# Side-chain changes in a minibinder against an Impact N-terminal domain protein

The starting design was an 84-residue minibinder that laid two helices against the Impact N-terminal domain-containing protein of a Marinimicrobia bacterium. All structures and binding effects described here were computed, not measured.

Target sequence: MNLVTPSQSWSFSFKVKQSRFISYLRQCETGSDFKSWLSQLRKDHYDASHICWAYRIQDGSQLEHHSSDAGEPSGTAGQPILKAMKQINLVQCGLAVARYFGGTKLGKRGLIDAYGTAARNVIDQTTLIEWVRKERYLITCPIQYYGDLSRALLQTGGKILDDQSSNDLKWIVEIKTGMISDLIKIVRTVTKGEGDLDRV

Starting design: MSPEERRAEIEARRAEIEARIDEIAAEMRELFAEYVRLRLAELGTGDSEELERLRAEREEKLQRLRELLEEFDRLNDELARLLQ

Predicted complex (target, then binder):
């Protein structure tokens, strides 16, 4: 299944009865990135009644997803936001909605509809690009294969994240999940069976 | 016009506005489902003619969404005025 991520940040604003809702969608690589962004939104919207949110972040083999109702009734804000993100397979981002209460209660169903509307519409307006799952591997082999293995890694689209080589080649590499079996074959062929891969 | 008749007229307009707001919300949910289908199909196609057709259909849905949002905002503004 194709995963997508926003290529830029966007915002959307609308009213329900007398309440105003402002939604924001932003790319985030970690939960810490999201937390920093949320902190800034709280400063920018210090007078908002609520700032509700969800995020979905792929971290290695794990998908981290969380949401918050931020003082709205349980299940009325964070879950509608998270549901909209799940519907389109949206990852590596956070979506937050600031609400300014206008004096008219919306009820639980009204809140679910409003937060869902805020989330869906900011997603609709944001440019989305494909996001591809990647995994990290430790590659070790005799150092004489460095040049040949470097060229071979490039052919798989793999990327050296950290070169720890000294007397032996030692790389942390990142590669698309779909290219792992190709990488295994290439390492074995190029190093004549003297190279190893271990998932990191 | 009597006070009772004026109150009934205001309540009828409120009900009409709230019903239309509910209809718009439902249609916006349907448009999002179509947007999702179209966007994921665009990512999966390699045929340039099909890609152009899918993008045109998606832009049509987005234009309809913008029109619905404009009506939604107008109706909520009117509702706020009726509530004082």
């Amino acid at each position: 299944m194709n995963l997508v991520t926003p290529s830029q940040s966007w915002s959307f604003s609308f009213k329900v009865k007398q309440s105003r809702f402002i939604s924001y969608l932003r790319q985030c690589e970690t939960g810490s990135d999201f937390k920093s962004w949320l902190s800034q939104l709280r400063k920018d919207h210090y007078d908002a009644s609520h700032i509700c949110w969800a995020y979905r972040i792929q971290d290695g083999s794990q998908l981290e997803h969380h949401s918050s109702d931020a003082g709205e009734p349980s299940g009325t804000a964070g879950q509608p936001i998270l549901k909209a993100m799940k519907q389109i397979n949206l990852v590596q981002c956070g979506l937050a909605v600031a609400r300014y209460f206008g004096g008219t209660k919306l009820g639980k169903r009204g809140l679910i509809d409003a937060y869902g509307t805020a989330a869906r519409n900011v997603i609709d307006q944001t440019t989305l690009i494909e996001w591809v799952r990647k995994e990290r591997y430790l590659i070790t082999c005799p150092i004489q294969y460095y040049g040949d293995l470097s060229r071979a890694l490039l052919q798989t689209g793999g990327k050296i994240l950290d070169d720890q080589s000294s007397n032996d080649l030692k790389w942390i590499v990142e590669i698309k999940t779909g290219m792992i079996s190709d990488l295994i074959k290439i390492v074995r062929t190029v190093t004549k069976g003297e190279g190893d891969l271990d998932r990191v | 016009m009597s006070p009772e008749e004026r109150r009934a007229e205001i309540e009828a307009r409120r009900a009409e506005i709230e019903a239309r707001i509910d209809e718009i919300a439902a249609e916006m949910r349907e448009l999002f489902a179509e947007y999702v289908r179209l966007r994921l199909a665009e990512l999966g196609t390699g045929d340039s003619e099909e890609l152009e057709r899918l993008r045109a259909e998606r832009e049509e849905k987005l234009q309809r969404l913008r029109e619905l949002l404009e009506e939604f905002d107008r109706l909520n503004d009117e509702l706020a005025r009726l509530l004082q």

On binder helix 1, R29 formed a salt bridge with target D113, while F32 lay against target Q87, R120, I123 and D124. Binder Y35, V36 and R39 gathered around target I88. Along helix 2, L62 and L65 met target D124, and L69 and F72 covered the target's strand residues F12, F14 and V16. Binder N76, D77 and L79 engaged the target from K15 to K17.

Each trial was compared with the working design, meaning the best so far, and its mutations were kept only if it improved on that design.

## Trial 1: Y35N/V36Y

Y35N/V36Y pushed predicted binding sharply downward. Both original residues had touched target I88, and the variant found no reliable pose. Removing one ring and crowding in another next door may have spoiled that fit.

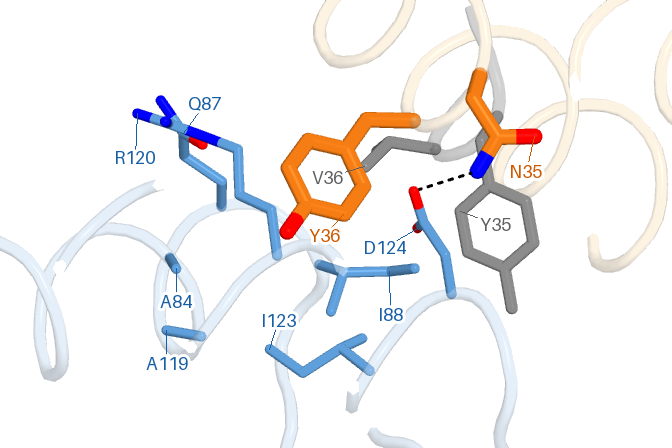
Y35N/V36Y near target I88 and D124, with old side chains gray, new ones orange and target residues blue. These views use one predicted model apiece and draw its polar contacts as dashes; some don't hold up in repeat predictions, and the text doesn't count them.

## Trial 2: L40H/L65Q

The binder bearing L40H/L65Q was predicted to stick far better than the starting design. L40 had only grazed the target, whereas H40 rested against target M1 and N2 and hydrogen-bonded to the I88 backbone. Q65 replaced leucine's packing with hydrogen bonds to target N121 and D124.

Both mutations plausibly gave polar target groups a partner, though their shares could not be separated. The gain came despite binder D22 and R29 nearing like charges on target D113 and R109, respectively. This variant became the working design.

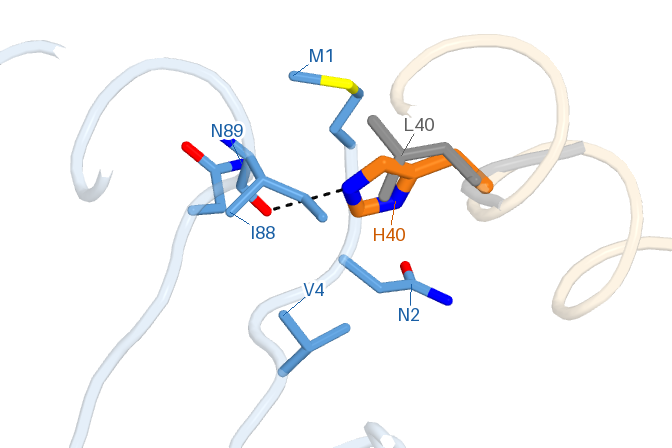
L40H beside target M1, N2 and I88.

## Trial 3: R29W/F32L

The R29W/F32L variant's modelled grip was far looser than before, with no dependable placement on the target. Tryptophan could not reproduce the salt bridge to target D113, and leucine offered less surface than phenylalanine to target Q87, R120 and I123. Either loss could have mattered.

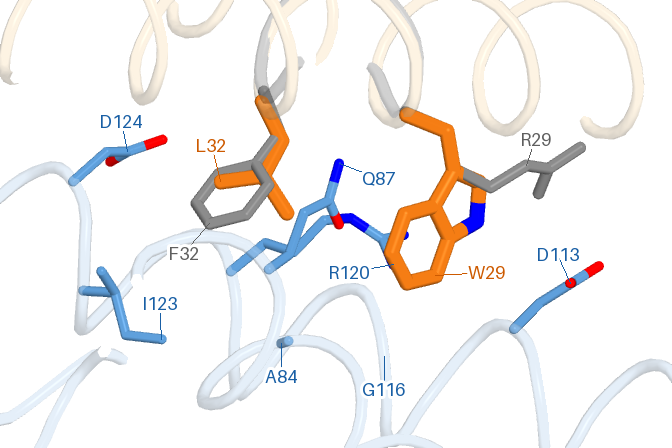
R29W/F32L laid onto the working design's pose, near target Q87, D113 and R120.

## Trial 4: E18D/R29Y

E18D/R29Y drove computed binding steeply down. Y29 lay against target K83 and R120 but gave up the salt bridge to D113, while the shorter D18 lost a marginal contact with target K17. The missing charge pair seemed the likelier cause.

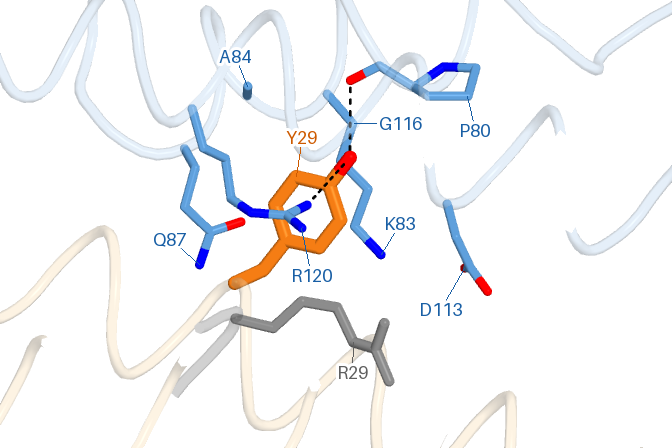
R29Y among target K83, D113 and R120.

## Trial 5: E18Y/L43V

With E18Y/L43V, the binder was expected to hold much less well than the working design. E18 had only brushed target K17, and L43 target V4 and E130, yet no credible pose emerged. These faint contacts did not explain the loss.

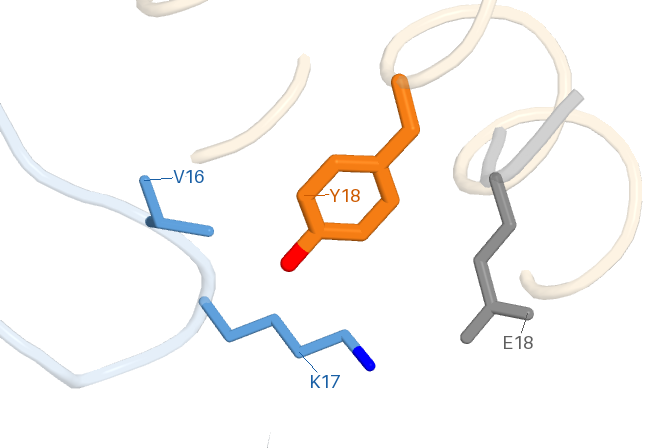
E18Y overlaid on the working design's pose, beside target V16 and K17.

## Trial 6: H40I/F72K

The predicted grip of H40I/F72K was much weaker than before, and its position was uncertain. Isoleucine's side chain could not make histidine's hydrogen bond to the target I88 backbone. Lysine brought a charge to where F72 had covered target F14 and V16, probably a poor match for those nonpolar residues.

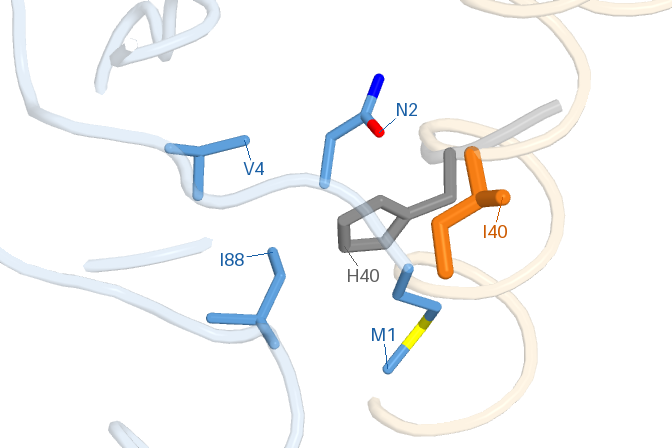
H40I placed on the working design's pose, near target M1, N2 and I88.

## Trial 7: V36A/F72W

V36A/F72W moved predicted binding downward. A36 still reached target I88 but lost M1 and Q87. W72 stayed on target F14 and V16 and added a hydrogen bond to the K15 backbone, while binder F32 and H40 also gained contacts. These additions apparently failed to offset thinner packing at binder position 36 or the cost of fitting a larger ring.

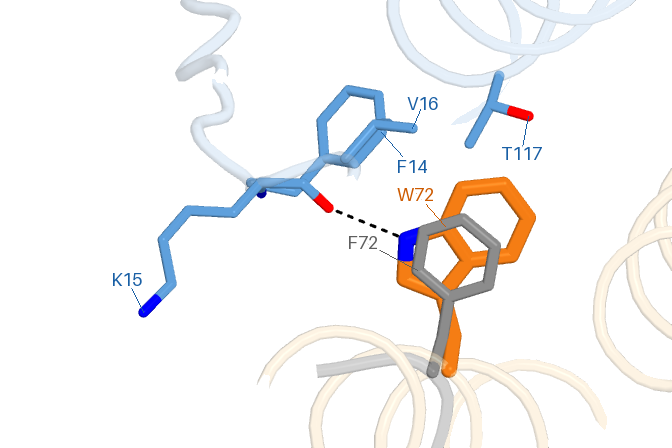
F72W against target F14, K15 and V16.

## Trial 8: F32L/F72W

The binder carrying F32L/F72W was modelled as sticking far worse than the working design, and no convincing complex formed. Because W72 had sat on target F14 and V16 in trial 7, suspicion fell on losing the F32 ring from target Q87, R120 and I123. F32L was not tested alone, however.

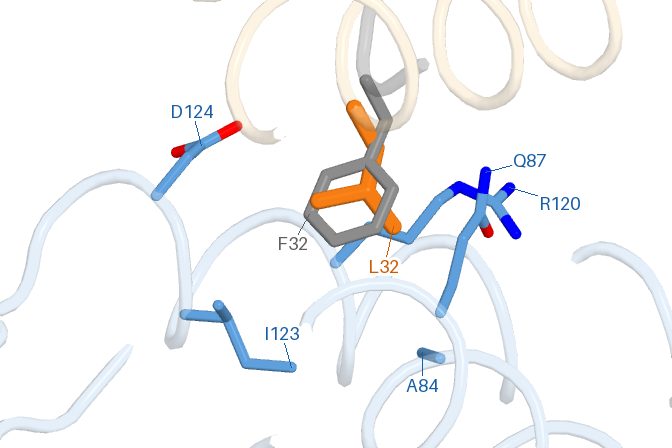
F32L superposed on the working design's pose, among target Q87, R120 and I123.

## Trial 9: L43E/N76I

The L43E/N76I variant's computed hold was far looser, without a trustworthy pose. N76 had hydrogen-bonded to the target K17 backbone, which an isoleucine side chain could not do. E43 may also have been repelled by target E130.

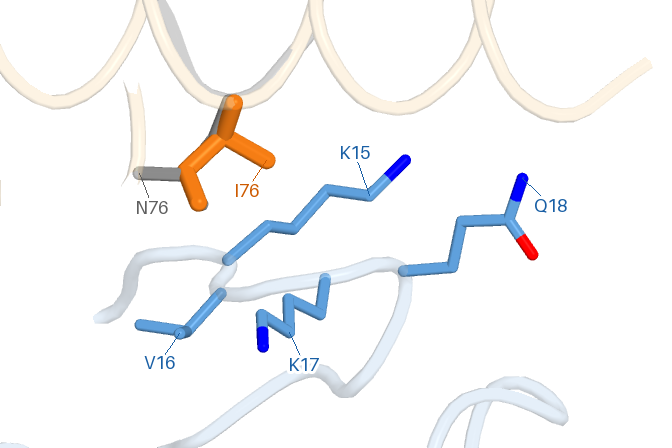
N76I beside target K15, V16 and K17.

## Trial 10: Y35R/V36F

Y35R/V36F sent expected binding far lower and left the binder's placement unresolved. Y35 had leaned on target I88 and D124, and V36 on target M1, Q87 and I88. As in trial 1, losing the tyrosine while enlarging its neighbour may have disrupted a close fit.

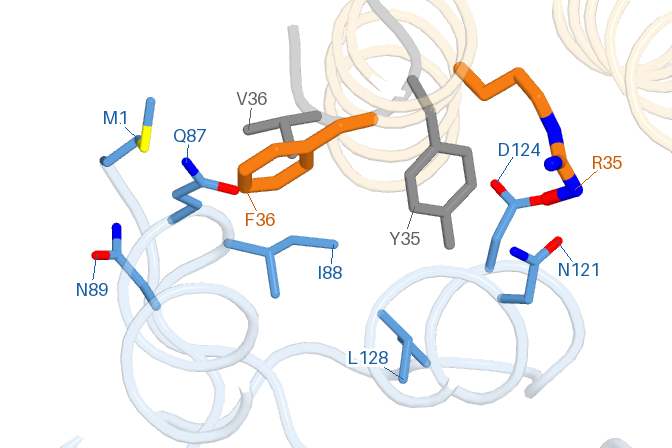
Y35R/V36F near target Q87, I88 and D124.

## Trial 11: A33D/V36P

The A33D/V36P binder was predicted to attach much more weakly than the working design, with no well-defined pose. Proline probably distorted helix 1 where valine had met target I88. Aspartate also added charge at a position that had skimmed target Q87.

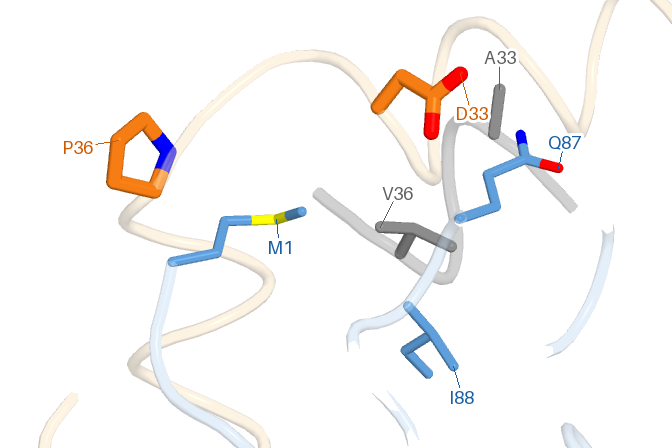
A33D/V36P laid onto the working design's pose, near target M1, Q87 and I88.

## Trial 12: Y35R/L83F

The modelled grip of Y35R/L83F was looser than before. R35 formed a salt bridge with target D124 but no longer covered I88, and F83 found no lasting partner. Binder R39 shifted its hydrogen bonding from the backbone of target L128 to that of I123 and T126, and binder Q65 lost its bond to target N121. The new charge pair apparently did not repay these changes.

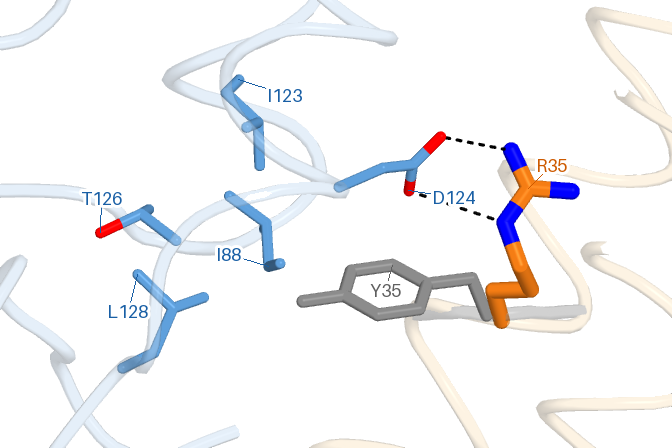
Y35R beside target I88 and D124.

## Trial 13: D73M/L83E

D73M/L83E pushed predicted binding upward. Both old residues had scarcely reached the target. M73 now lay against target F14 and K15, and E83, in a binder loop, formed a salt bridge with target K17. Methionine's flexible, nonpolar chain and glutamate's complementary charge could each have helped.

Elsewhere, binder Y35 gained a hydrogen bond to the target D124 backbone and binder L69 reached target F14, while binder Q65 lost its bond to target D124. Both mutations joined the working design.

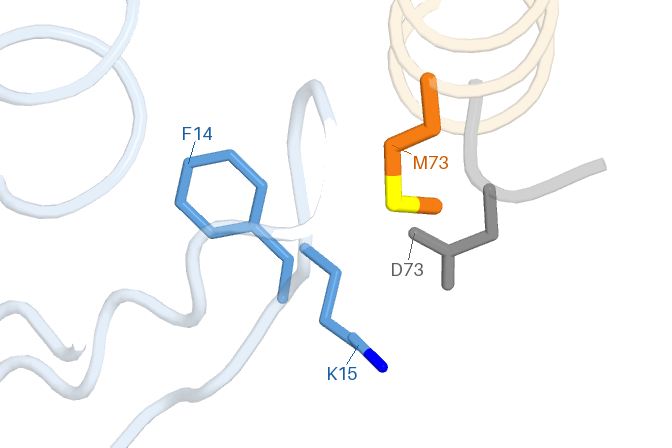
D73M against target F14 and K15.

## Trial 14: A33T/F72H

The binder bearing A33T/F72H was expected to stick far worse than the new working design and could not be placed reliably. F72 had contacted target V16 and D113, where the smaller, more polar histidine may have packed poorly. Threonine, a weaker helix former than alanine, could also have contributed.

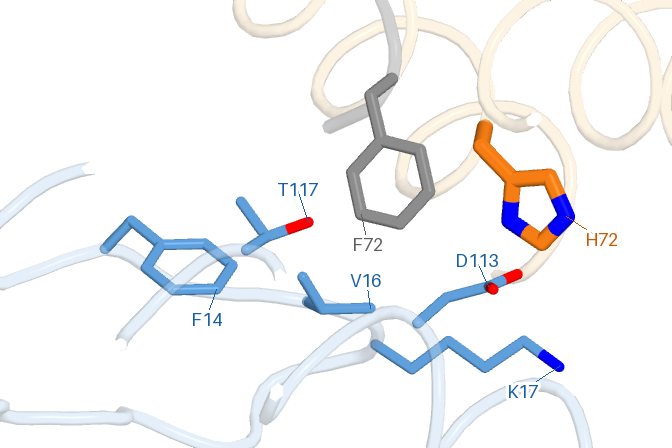
F72H overlaid on the working design's pose, near target F14, V16 and D113.

## Trial 15: R66P/F72L

The R66P/F72L variant's predicted grip was far looser, with no clear bound arrangement. R66 had made no stable target contact, but proline there could have kinked helix 2. Leucine also removed the ring beside target V16, so the cause remained ambiguous.

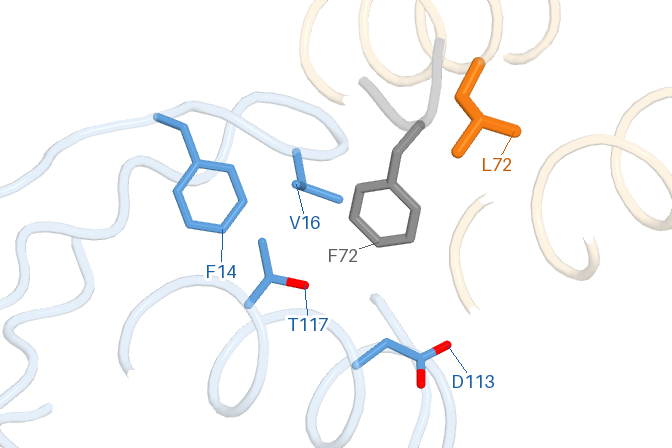
F72L placed on the working design's pose, near target F14, V16 and D113.

## The final design: L40H/L65Q/D73M/L83E

The best design overall combined the mutations of trials 2 and 13. Its predicted binding was far better than the starting design's, and its interface was modelled with confidence.

Final sequence: MSPEERRAEIEARRAEIEARIDEIAAEMRELFAEYVRLRHAELGTGDSEELERLRAEREEKLQRQRELLEEFMRLNDELARLEQ

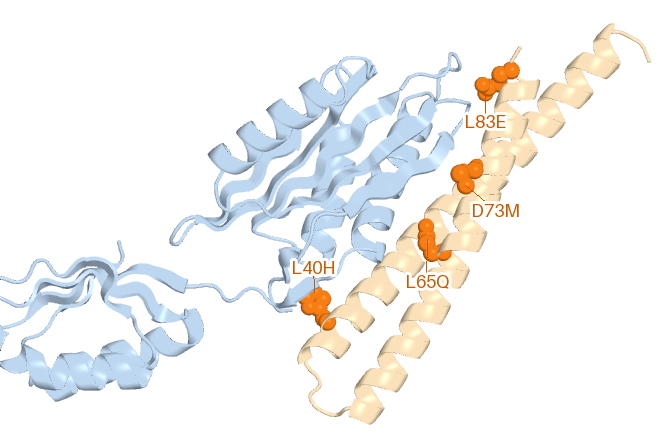
The whole final complex, with the target pale blue, the binder pale orange and side chains that differ from the start as orange spheres.

## What this target wants from a binder

Because mutations came in pairs, preferences at single positions remain inferences. On binder helix 1, the predictions favored arginine at 29 opposite target D113, aromatic rings at 32 and 35 against the target's helices, and a compact valine at 36 beside target I88. Binder R39 and H40 supplied hydrogen bonds to the target backbone.

On helix 2 and beyond, they favored nonpolar L69, F72 and M73 over target F12, F14 and V16, asparagine at 76, and an acidic residue at 83 facing target K17. Polar Q65 belonged to a favored pair, although its hydrogen bonds did not persist in the final model.

The predictions disfavored variants that put proline in a helix, removed the charge at binder position 29, resized V36, or replaced F32, Y35 or F72. The favored pairs preserved those central residues and gave barely engaged positions side chains suited to the neighbouring target surface.